Mutating a minibinder against a cupin domain protein

The target is a cupin domain-containing protein from Actinomycetota.

Target sequence: MGHGFGSIDELGEGHGFRKVRAPLGVTAFGANVIVYPPGFKGFHHFHDTQDELYFVHSGSAHVEVEDEDRILGPGGLVHVESTTPRRVSNASDTDDLVMLVIGGKGGYVERDGHMVDEADVERRASFGRAEARPSESR

Starting binder sequence: MKKKLSKENQEVLEKFEKKIKEVLESDDGDDYGSVNVHLSDNYSAEDAEELLESLEDIVEFLKENGREALMLVVDLKRKLATLFFQAKDK

Structure prediction before any mutation:
Amino acid sequence: MGHGFGSIDELGEGHGFRKVRAPLGVTAFGANVIVYPPGFKGFHHFHDTQDELYFVHSGSAHVEVEDEDRILGPGGLVHVESTTPRRVSNASDTDDLVMLVIGGKGGYVERDGHMVDEADVERRASFGRAEARPSESR
Amino acid sequence: MKKKLSKENQEVLEKFEKKIKEVLESDDGDDYGSVNVHLSDNYSAEDAEELLESLEDIVEFLKENGREALMLVVDLKRKLATLFFQAKDK
Repeated sequence: MGHGFGSIDELGEGHGFRKVRAPLGVTAFGANVIVYPPGFKGFHHFHDTQDELYFVHSGSAHVEVEDEDRILGPGGLVHVESTTPRRVSNASDTDDLVMLVIGGKGGYVERDGHMVDEADVERRASFGRAEARPSESR
Repeated sequence: MKKKLSKENQEVLEKFEKKIKEVLESDDGDDYGSVNVHLSDNYSAEDAEELLESLEDIVEFLKENGREALMLVVDLKRKLATLFFQAKDK
């Protein structure tokens, strides 16, 4: 099948790297959940090819990219191009840092989405009526 | 200097070896990985120091299989030990 379900808690326990690709059947990009203990200093590294997007699920991340740094809380995001040196550490002395990291190369494909149900096409069209003034509702 | 390894840490090291073997069998090509082992409820800071001094065989086992040990984290509240490693032969 072309899909898989899971959760952070199902992918592993405790600290470390929780693998995402194989358990969920992901083939188009890299993905890991990373859990760092309080005060954990991450590894200063870069990649040859893979761009990465980091998303902070919970906790607090200290992100060092080249000669810049920032603290990111839950919902925080950072993109890092492949060869850019980075280090991501747990900024908290008390809480775990939980992150999702996605990596890939190959770019965005625009206008690739399609609706399956005609009811959803109708709902999308109805949002436009407030501006276009036609009173037809089908 | 000879180090006497407690029965508890003997079991911890055996579990680490087993989990590392499982990772090697399912090699997914990722650059980084980790394995964790549960510790007894009475596992102490002294037990953790002993474990840290007793990793030689596990580190060598990782090297023989194209991995480099990076860090051991012992969480005494959760009673979990986590060994971080990196793939070296890509």

All structures and changes in binding here come from computation, not measurement.

Mutant 1. Carrying Thr82→His, the binder is predicted to bind far worse than the starting design, our current lead. The threonine, on the binder's third strand, rests against the target's His15 and hydrogen-bonds to its backbone. With histidine there, no reliable complex emerges, perhaps because the ring needs more room.

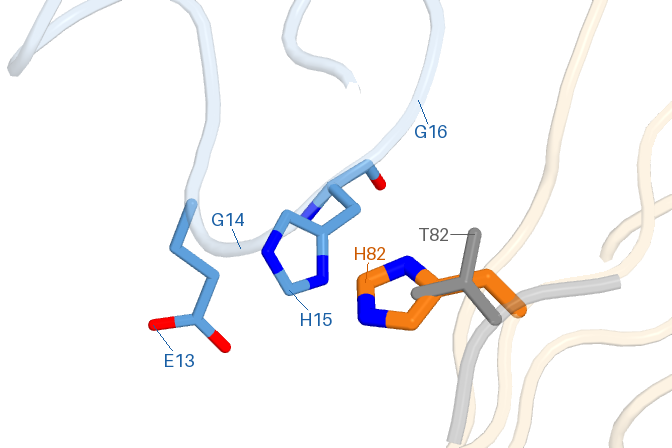
Thr82→His beside target residues Glu13 to Gly16, with the old side chain gray, the new one orange and the target's residues blue. Only one of the repeated predictions is pictured each time, with dashes for its possible hydrogen bonds; the text goes by what most predictions agree on, which may be fewer bonds.

Mutant 2. For Thr82→Arg, we'd expect much weaker binding than the current lead's. The binder's placement again becomes uncertain. Arginine can donate hydrogen bonds, but is probably too long to reach the target's His15 backbone the way threonine does.

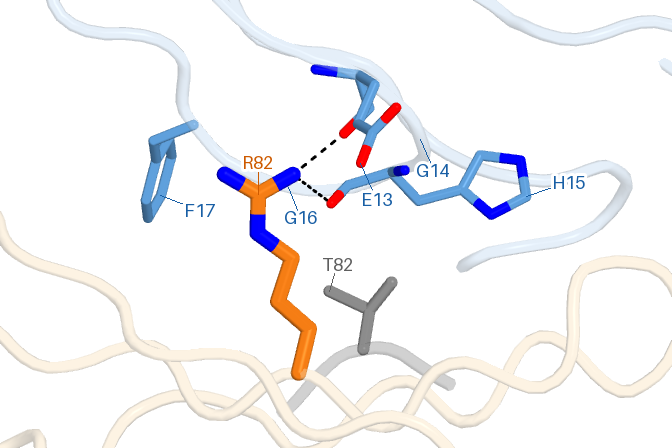
Thr82→Arg beside target residues Glu13 to Phe17.

Mutant 3. With Ser34→Trp, predicted binding strength shrinks sharply. This first-strand serine sits against the target's Gly16 and hydrogen-bonds to its Phe17 backbone. Tryptophan yields no trustworthy arrangement, suggesting that such a close approach needs a small side chain.

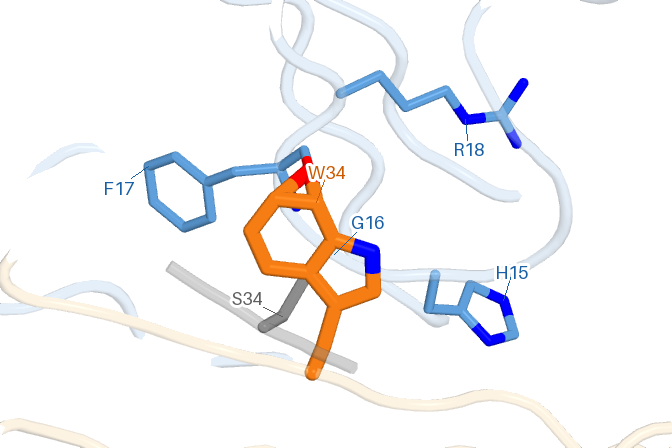
Ser34→Trp with the target's His15, Gly16, Phe17 and Arg18.

Mutant 4. Carrying Asp30→Leu, the binder is modelled as binding far worse than the current lead. The loop aspartate forms salt bridges with the target's Lys19 and Arg21, whereas uncharged leucine only grazes Lys19. Binder Asp28 also loses its hold on both, and binder Tyr32 its backbone hydrogen bond to Lys19, so the charge seems to anchor this whole stretch.

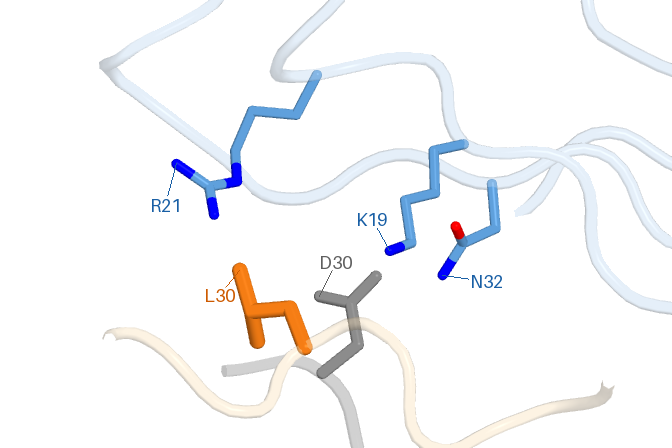
Asp30→Leu near the target's Lys19, Arg21 and Asn32.

Mutant 5. For Arg78→Val, we'd expect binding to be much weaker than the current lead's. This loop arginine hydrogen-bonds to the target's His15 and forms a salt bridge with its Asp96. Valine can do neither, and no dependable complex appears. Lost contacts may contribute, or the branched side chain may suit the loop poorly.

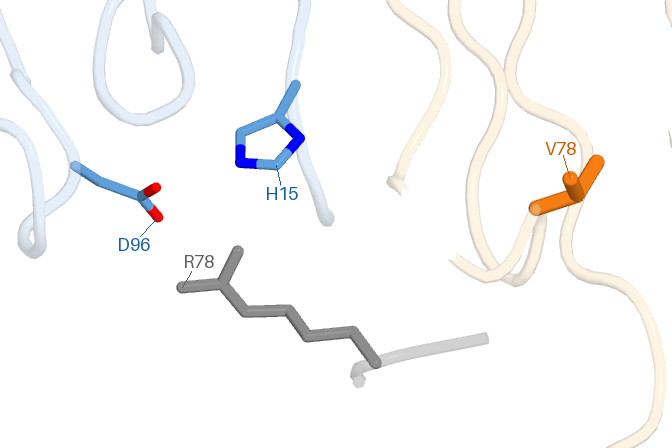
Arg78→Val laid onto the earlier design's pose, with the target's His15 and Asp96.

Mutant 6. With Asp28→Asn, Ser34→Asp and His38→Asn together, computed binding strength falls steeply. The original residues contact the target at Lys19 and Arg21, at Gly16 and Phe17, and at Glu13, respectively. The mutant has no convincing placement, and we can't tell which mutation is responsible.

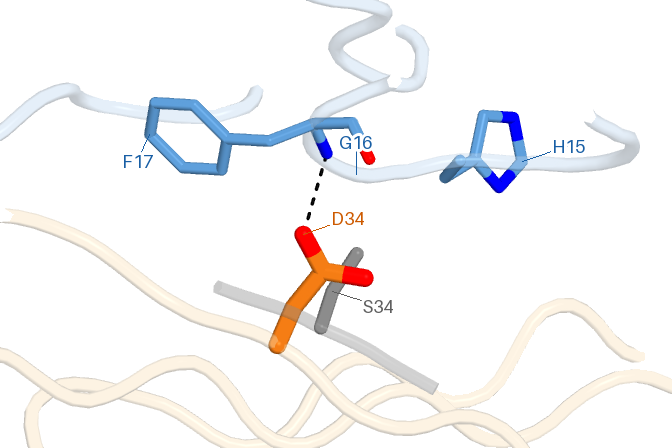
Ser34→Asp beside the target's His15, Gly16 and Phe17.

Mutant 7. Carrying Thr82→Val, the binder is predicted to bind worse than the current lead. Valine has threonine's shape and still leans on the target's His15, but the hydrogen bond to its backbone disappears and the binder shifts. Since larger residues fared worse still, both compactness and the hydroxyl appear to matter.

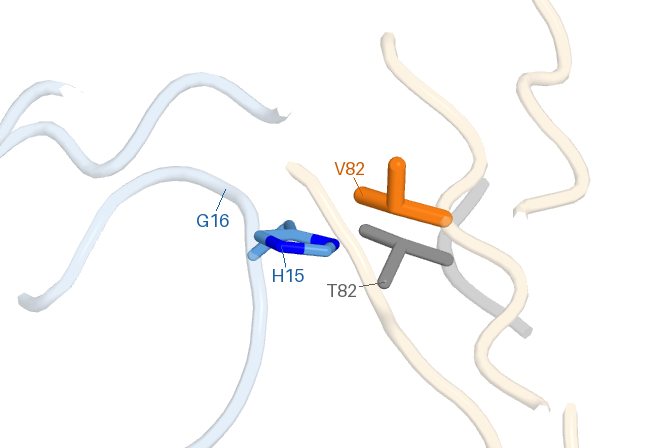
Thr82→Val beside the target's His15 and Gly16.

Mutant 8. For Tyr32→Phe, we'd expect stronger binding than the current lead's. The first-strand ring keeps its contacts with the target's Phe17 and His45, the backbone still hydrogen-bonds to Lys19, and the target's Phe43 now joins in. Shedding the hydroxyl probably suits these aromatic surroundings. This mutant becomes the current lead.

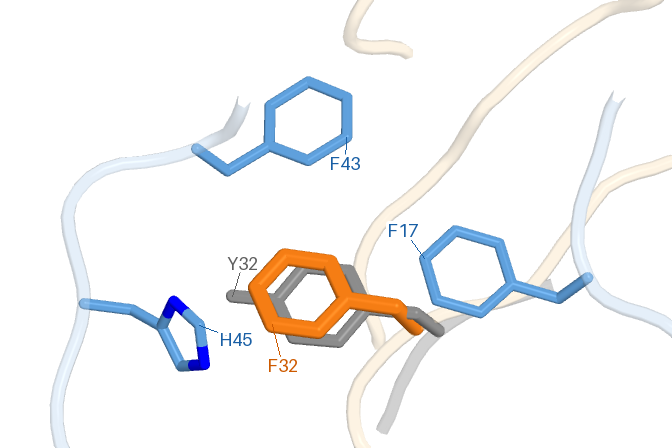
Tyr32→Phe among the target's Phe17, Phe43 and His45.

Mutant 9. With Leu70→Met, predicted binding strength holds steady. Either side chain reaches from the second strand to the target's Phe43, which seems content with a medium-sized hydrophobic partner. The lead keeps leucine.

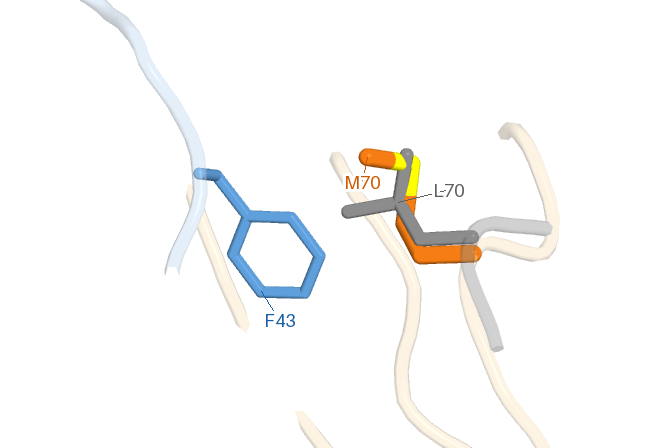
Leu70→Met next to the target's Phe43.

Mutant 10. Carrying Asp30→Leu, Asp31→Asn and Asp75→Gly, the binder is expected to bind far worse than the current lead. The aspartates had met the target's Lys19 and Arg21, His47, and His15, respectively, and without them the complex is unresolved. Asp30→Leu was damaging alone and may be enough to explain this.

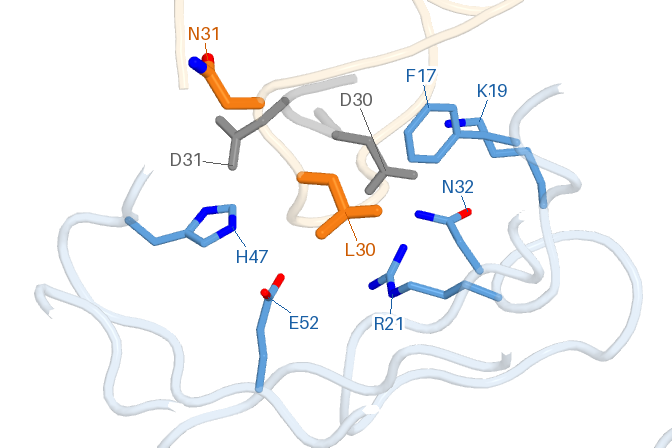
Asp30→Leu and Asp31→Asn with the target's Phe17, Lys19, Arg21, Asn32, His47 and Glu52.

Mutant 11. For Phe32→His, we'd expect binding to be weaker than the current lead's. Histidine retains the contacts with the target's Phe17, His45 and Lys19 but loses Phe43. Like tyrosine, it is more polar than phenylalanine, so this site apparently prefers a purely hydrophobic ring.

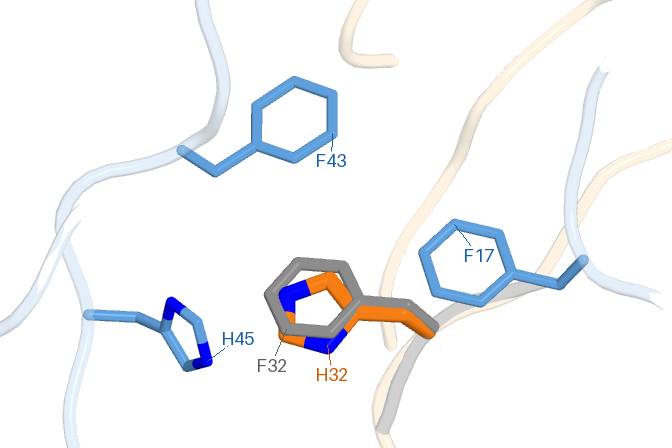
Phe32→His among the target's Phe17, Phe43 and His45.

Mutant 12. With Phe84→Leu, modelled binding strength drops dramatically. This third-strand ring nestles among the target's Gly16, Phe17, Tyr36, Phe40 and Phe43. Leucine gives no credible complex. Though hydrophobic, it probably lacks the size and flat face to fill this aromatic pocket.

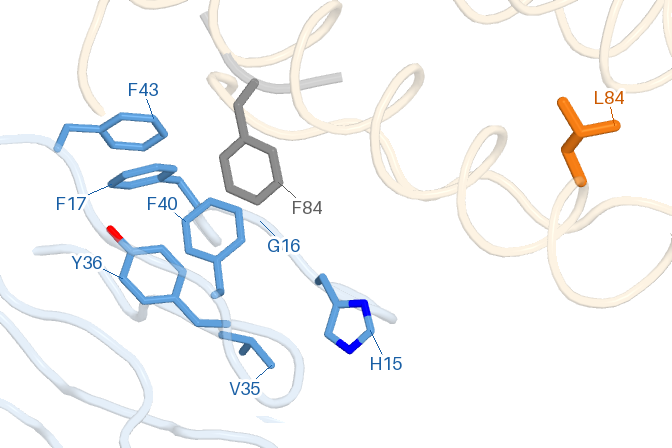
Phe84→Leu laid onto the earlier design's pose, with the target's His15, Gly16, Phe17, Val35, Tyr36, Phe40 and Phe43.

Mutant 13. Carrying Gly33→Asn, the binder is predicted to bind much like the current lead. The first-strand glycine only skims the target's Phe17 and Lys19. Asparagine adds a hydrogen bond to Lys19, but binder Thr82 stops resting against the target's His15, possibly offsetting the gain. Glycine stays.

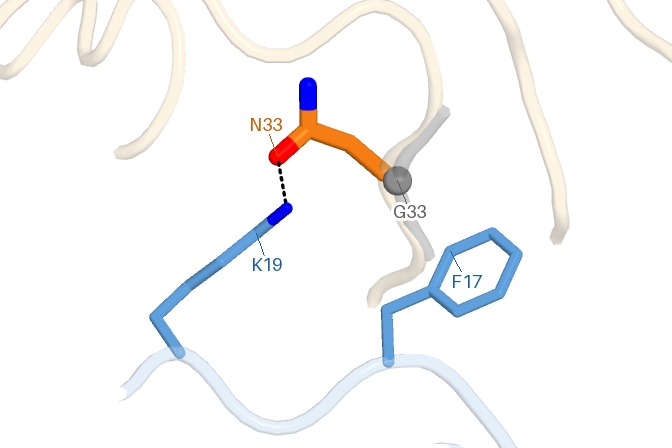
Gly33→Asn near the target's Phe17 and Lys19.

Mutant 14. For Met71→Glu, Arg78→Ala and Leu80→Trp combined, we'd expect stronger binding than the current lead's. On the third strand, leucine hardly reached the target's Glu13 and Gly14, while tryptophan lies across both and His15. Glutamate keeps methionine's contact with the target's Phe40. Alanine gives up arginine's bonds to the target's His15 and Asp96, and binder Asp75 now sits near the like-charged Asp96. Binder Asp28 and Asp30 also lose their bonds to the target's Arg21, and binder His38 its hydrogen bond to Glu13. Tryptophan's broad face plausibly outweighs these losses, though no mutant isolates it. All three mutations enter the current lead.

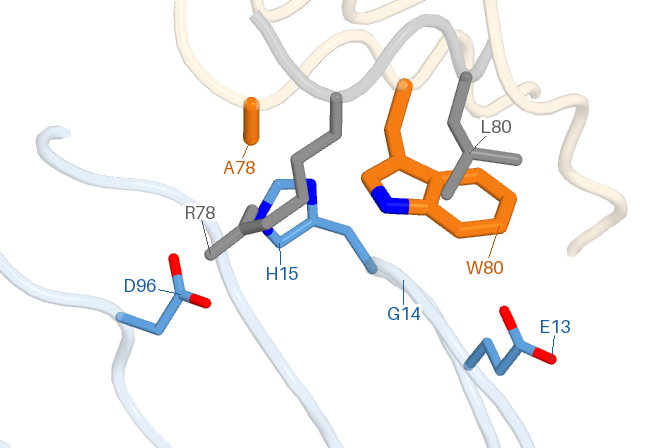
Leu80→Trp and Arg78→Ala with the target's Glu13, Gly14, His15 and Asp96.

Mutant 15. With Glu68→Phe, predicted binding strength is about unchanged. Neither side chain makes lasting contact with the target from this second-strand position, so the ring presumably has nothing to grip. The lead keeps glutamate.

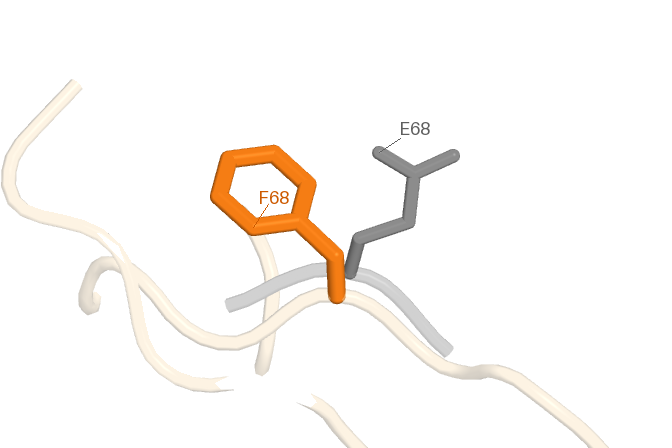
Glu68→Phe, with no target residue close enough to draw.

Mutant 16. Carrying Asp28→Arg, Asp31→Glu and Asp75→Asn, the binder is computed to bind far worse than the current lead. The aspartates had supplied a salt bridge to the target's Lys19, a hydrogen bond to its His47 and contact with its His15. Now no clear placement emerges. Arginine could repel Lys19, canceling any benefit from removing the charge near the target's Asp96, but the effects can't be separated.

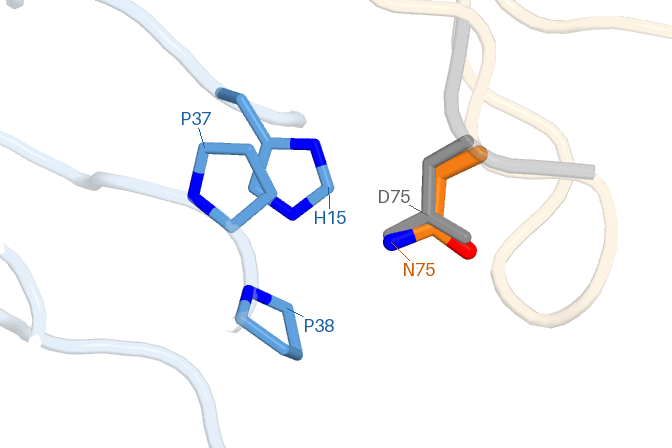
Asp75→Asn near the target's His15, Pro37 and Pro38.

Mutant 17. For Asp28→Tyr, Trp80→Arg and Phe84→Tyr together, we'd expect much weaker binding than the current lead's. They remove a salt bridge to the target's Lys19, replace the ring covering its Glu13 to His15, and add a hydroxyl at its aromatic pocket. Any of these could explain why the complex becomes uncertain.

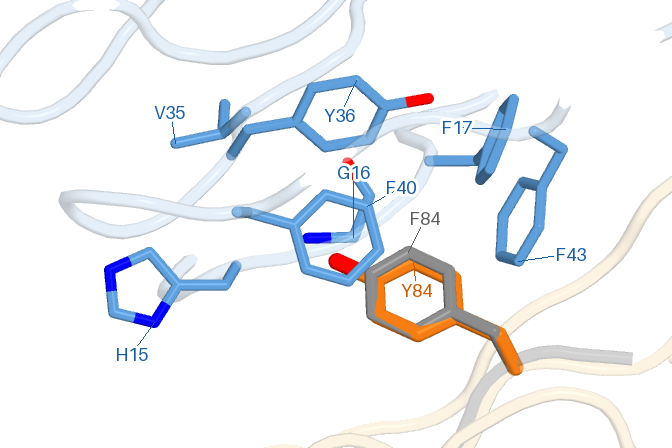
Phe84→Tyr laid onto the earlier design's pose, with the target's His15, Gly16, Phe17, Val35, Tyr36, Phe40 and Phe43.

Mutant 18. With Ala78→Pro, predicted binding strength plunges and no reliable complex forms. Alanine only brushes the target's His15, so lost contacts don't explain it. Proline, perhaps like valine earlier, may restrict the shape this loop can take.

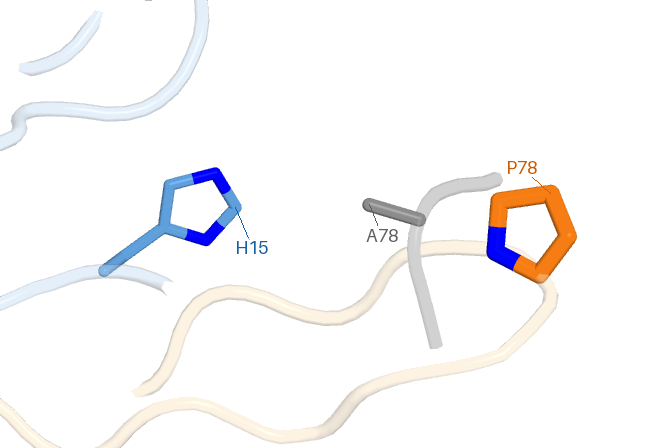
Ala78→Pro laid onto the earlier design's pose, beside the target's His15.

Mutant 19. Carrying Asp31→Thr, Leu52→Tyr and Leu55→Met, the binder is expected to bind about as well as the current lead. Threonine loses aspartate's hydrogen bond to the target's His47 and scarcely reaches it, hinting that this bond is dispensable. Positions 52 and 55, on the binder's second helix, have no sustained target contact before or after. None of these mutations is kept.

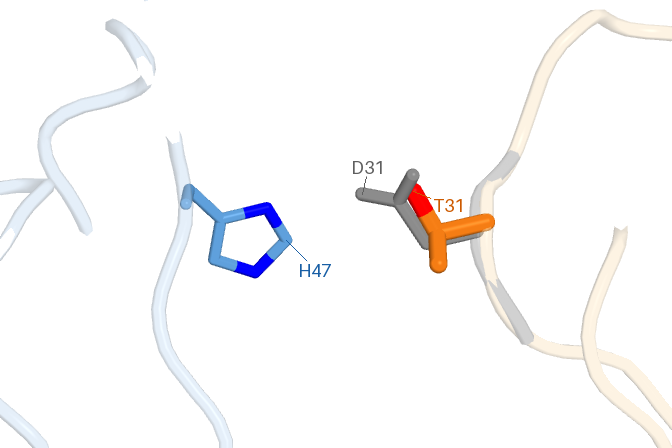
Asp31→Thr next to the target's His47.

The best design is mutant 14, which carries Tyr32→Phe, Met71→Glu, Arg78→Ala and Leu80→Trp. It is predicted to bind far better than the starting design, with a confidently modelled interface.

Final binder sequence: MKKKLSKENQEVLEKFEKKIKEVLESDDGDDFGSVNVHLSDNYSAEDAEELLESLEDIVEFLKENGREALELVVDLKAKWATLFFQAKDK

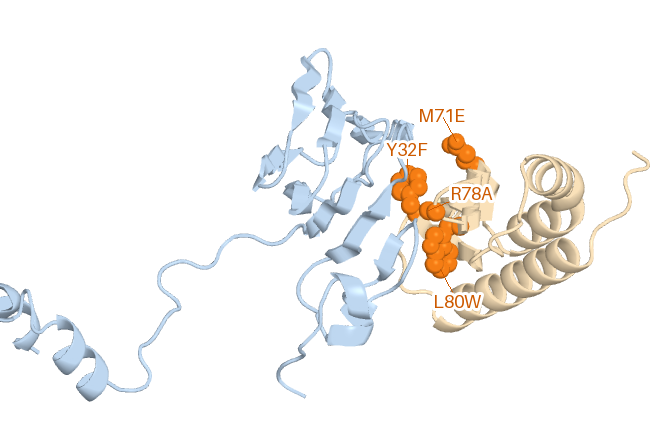
The final complex, with the target pale blue, the binder pale orange and side chains that differ from the start as orange spheres.

So what does this target want? The predictions favor phenylalanine at binder positions 32 and 84, against the aromatic patch around the target's Phe17 and Phe43, with leucine or methionine alongside at 70. Along the target's Glu13 to Phe17, they favor small polar residues that hydrogen-bond to the backbone, as the binder's Ser34 and Thr82 do in the starting design and its Asn36 does in both starting and final designs. Tryptophan at binder position 80 covers the same loop, though it was only introduced alongside other mutations. Facing the target's Lys19, they favor negative charge at binder position 30, and probably at 28.

The predictions argue against bulk at binder positions 34 and 82, a more polar ring at 32, leucine at 30 or 84, and valine or proline at 78. Bonds to the target's Arg21, His47 and Asp96 look negotiable, and changing binder positions that make no contact brings no predicted gain.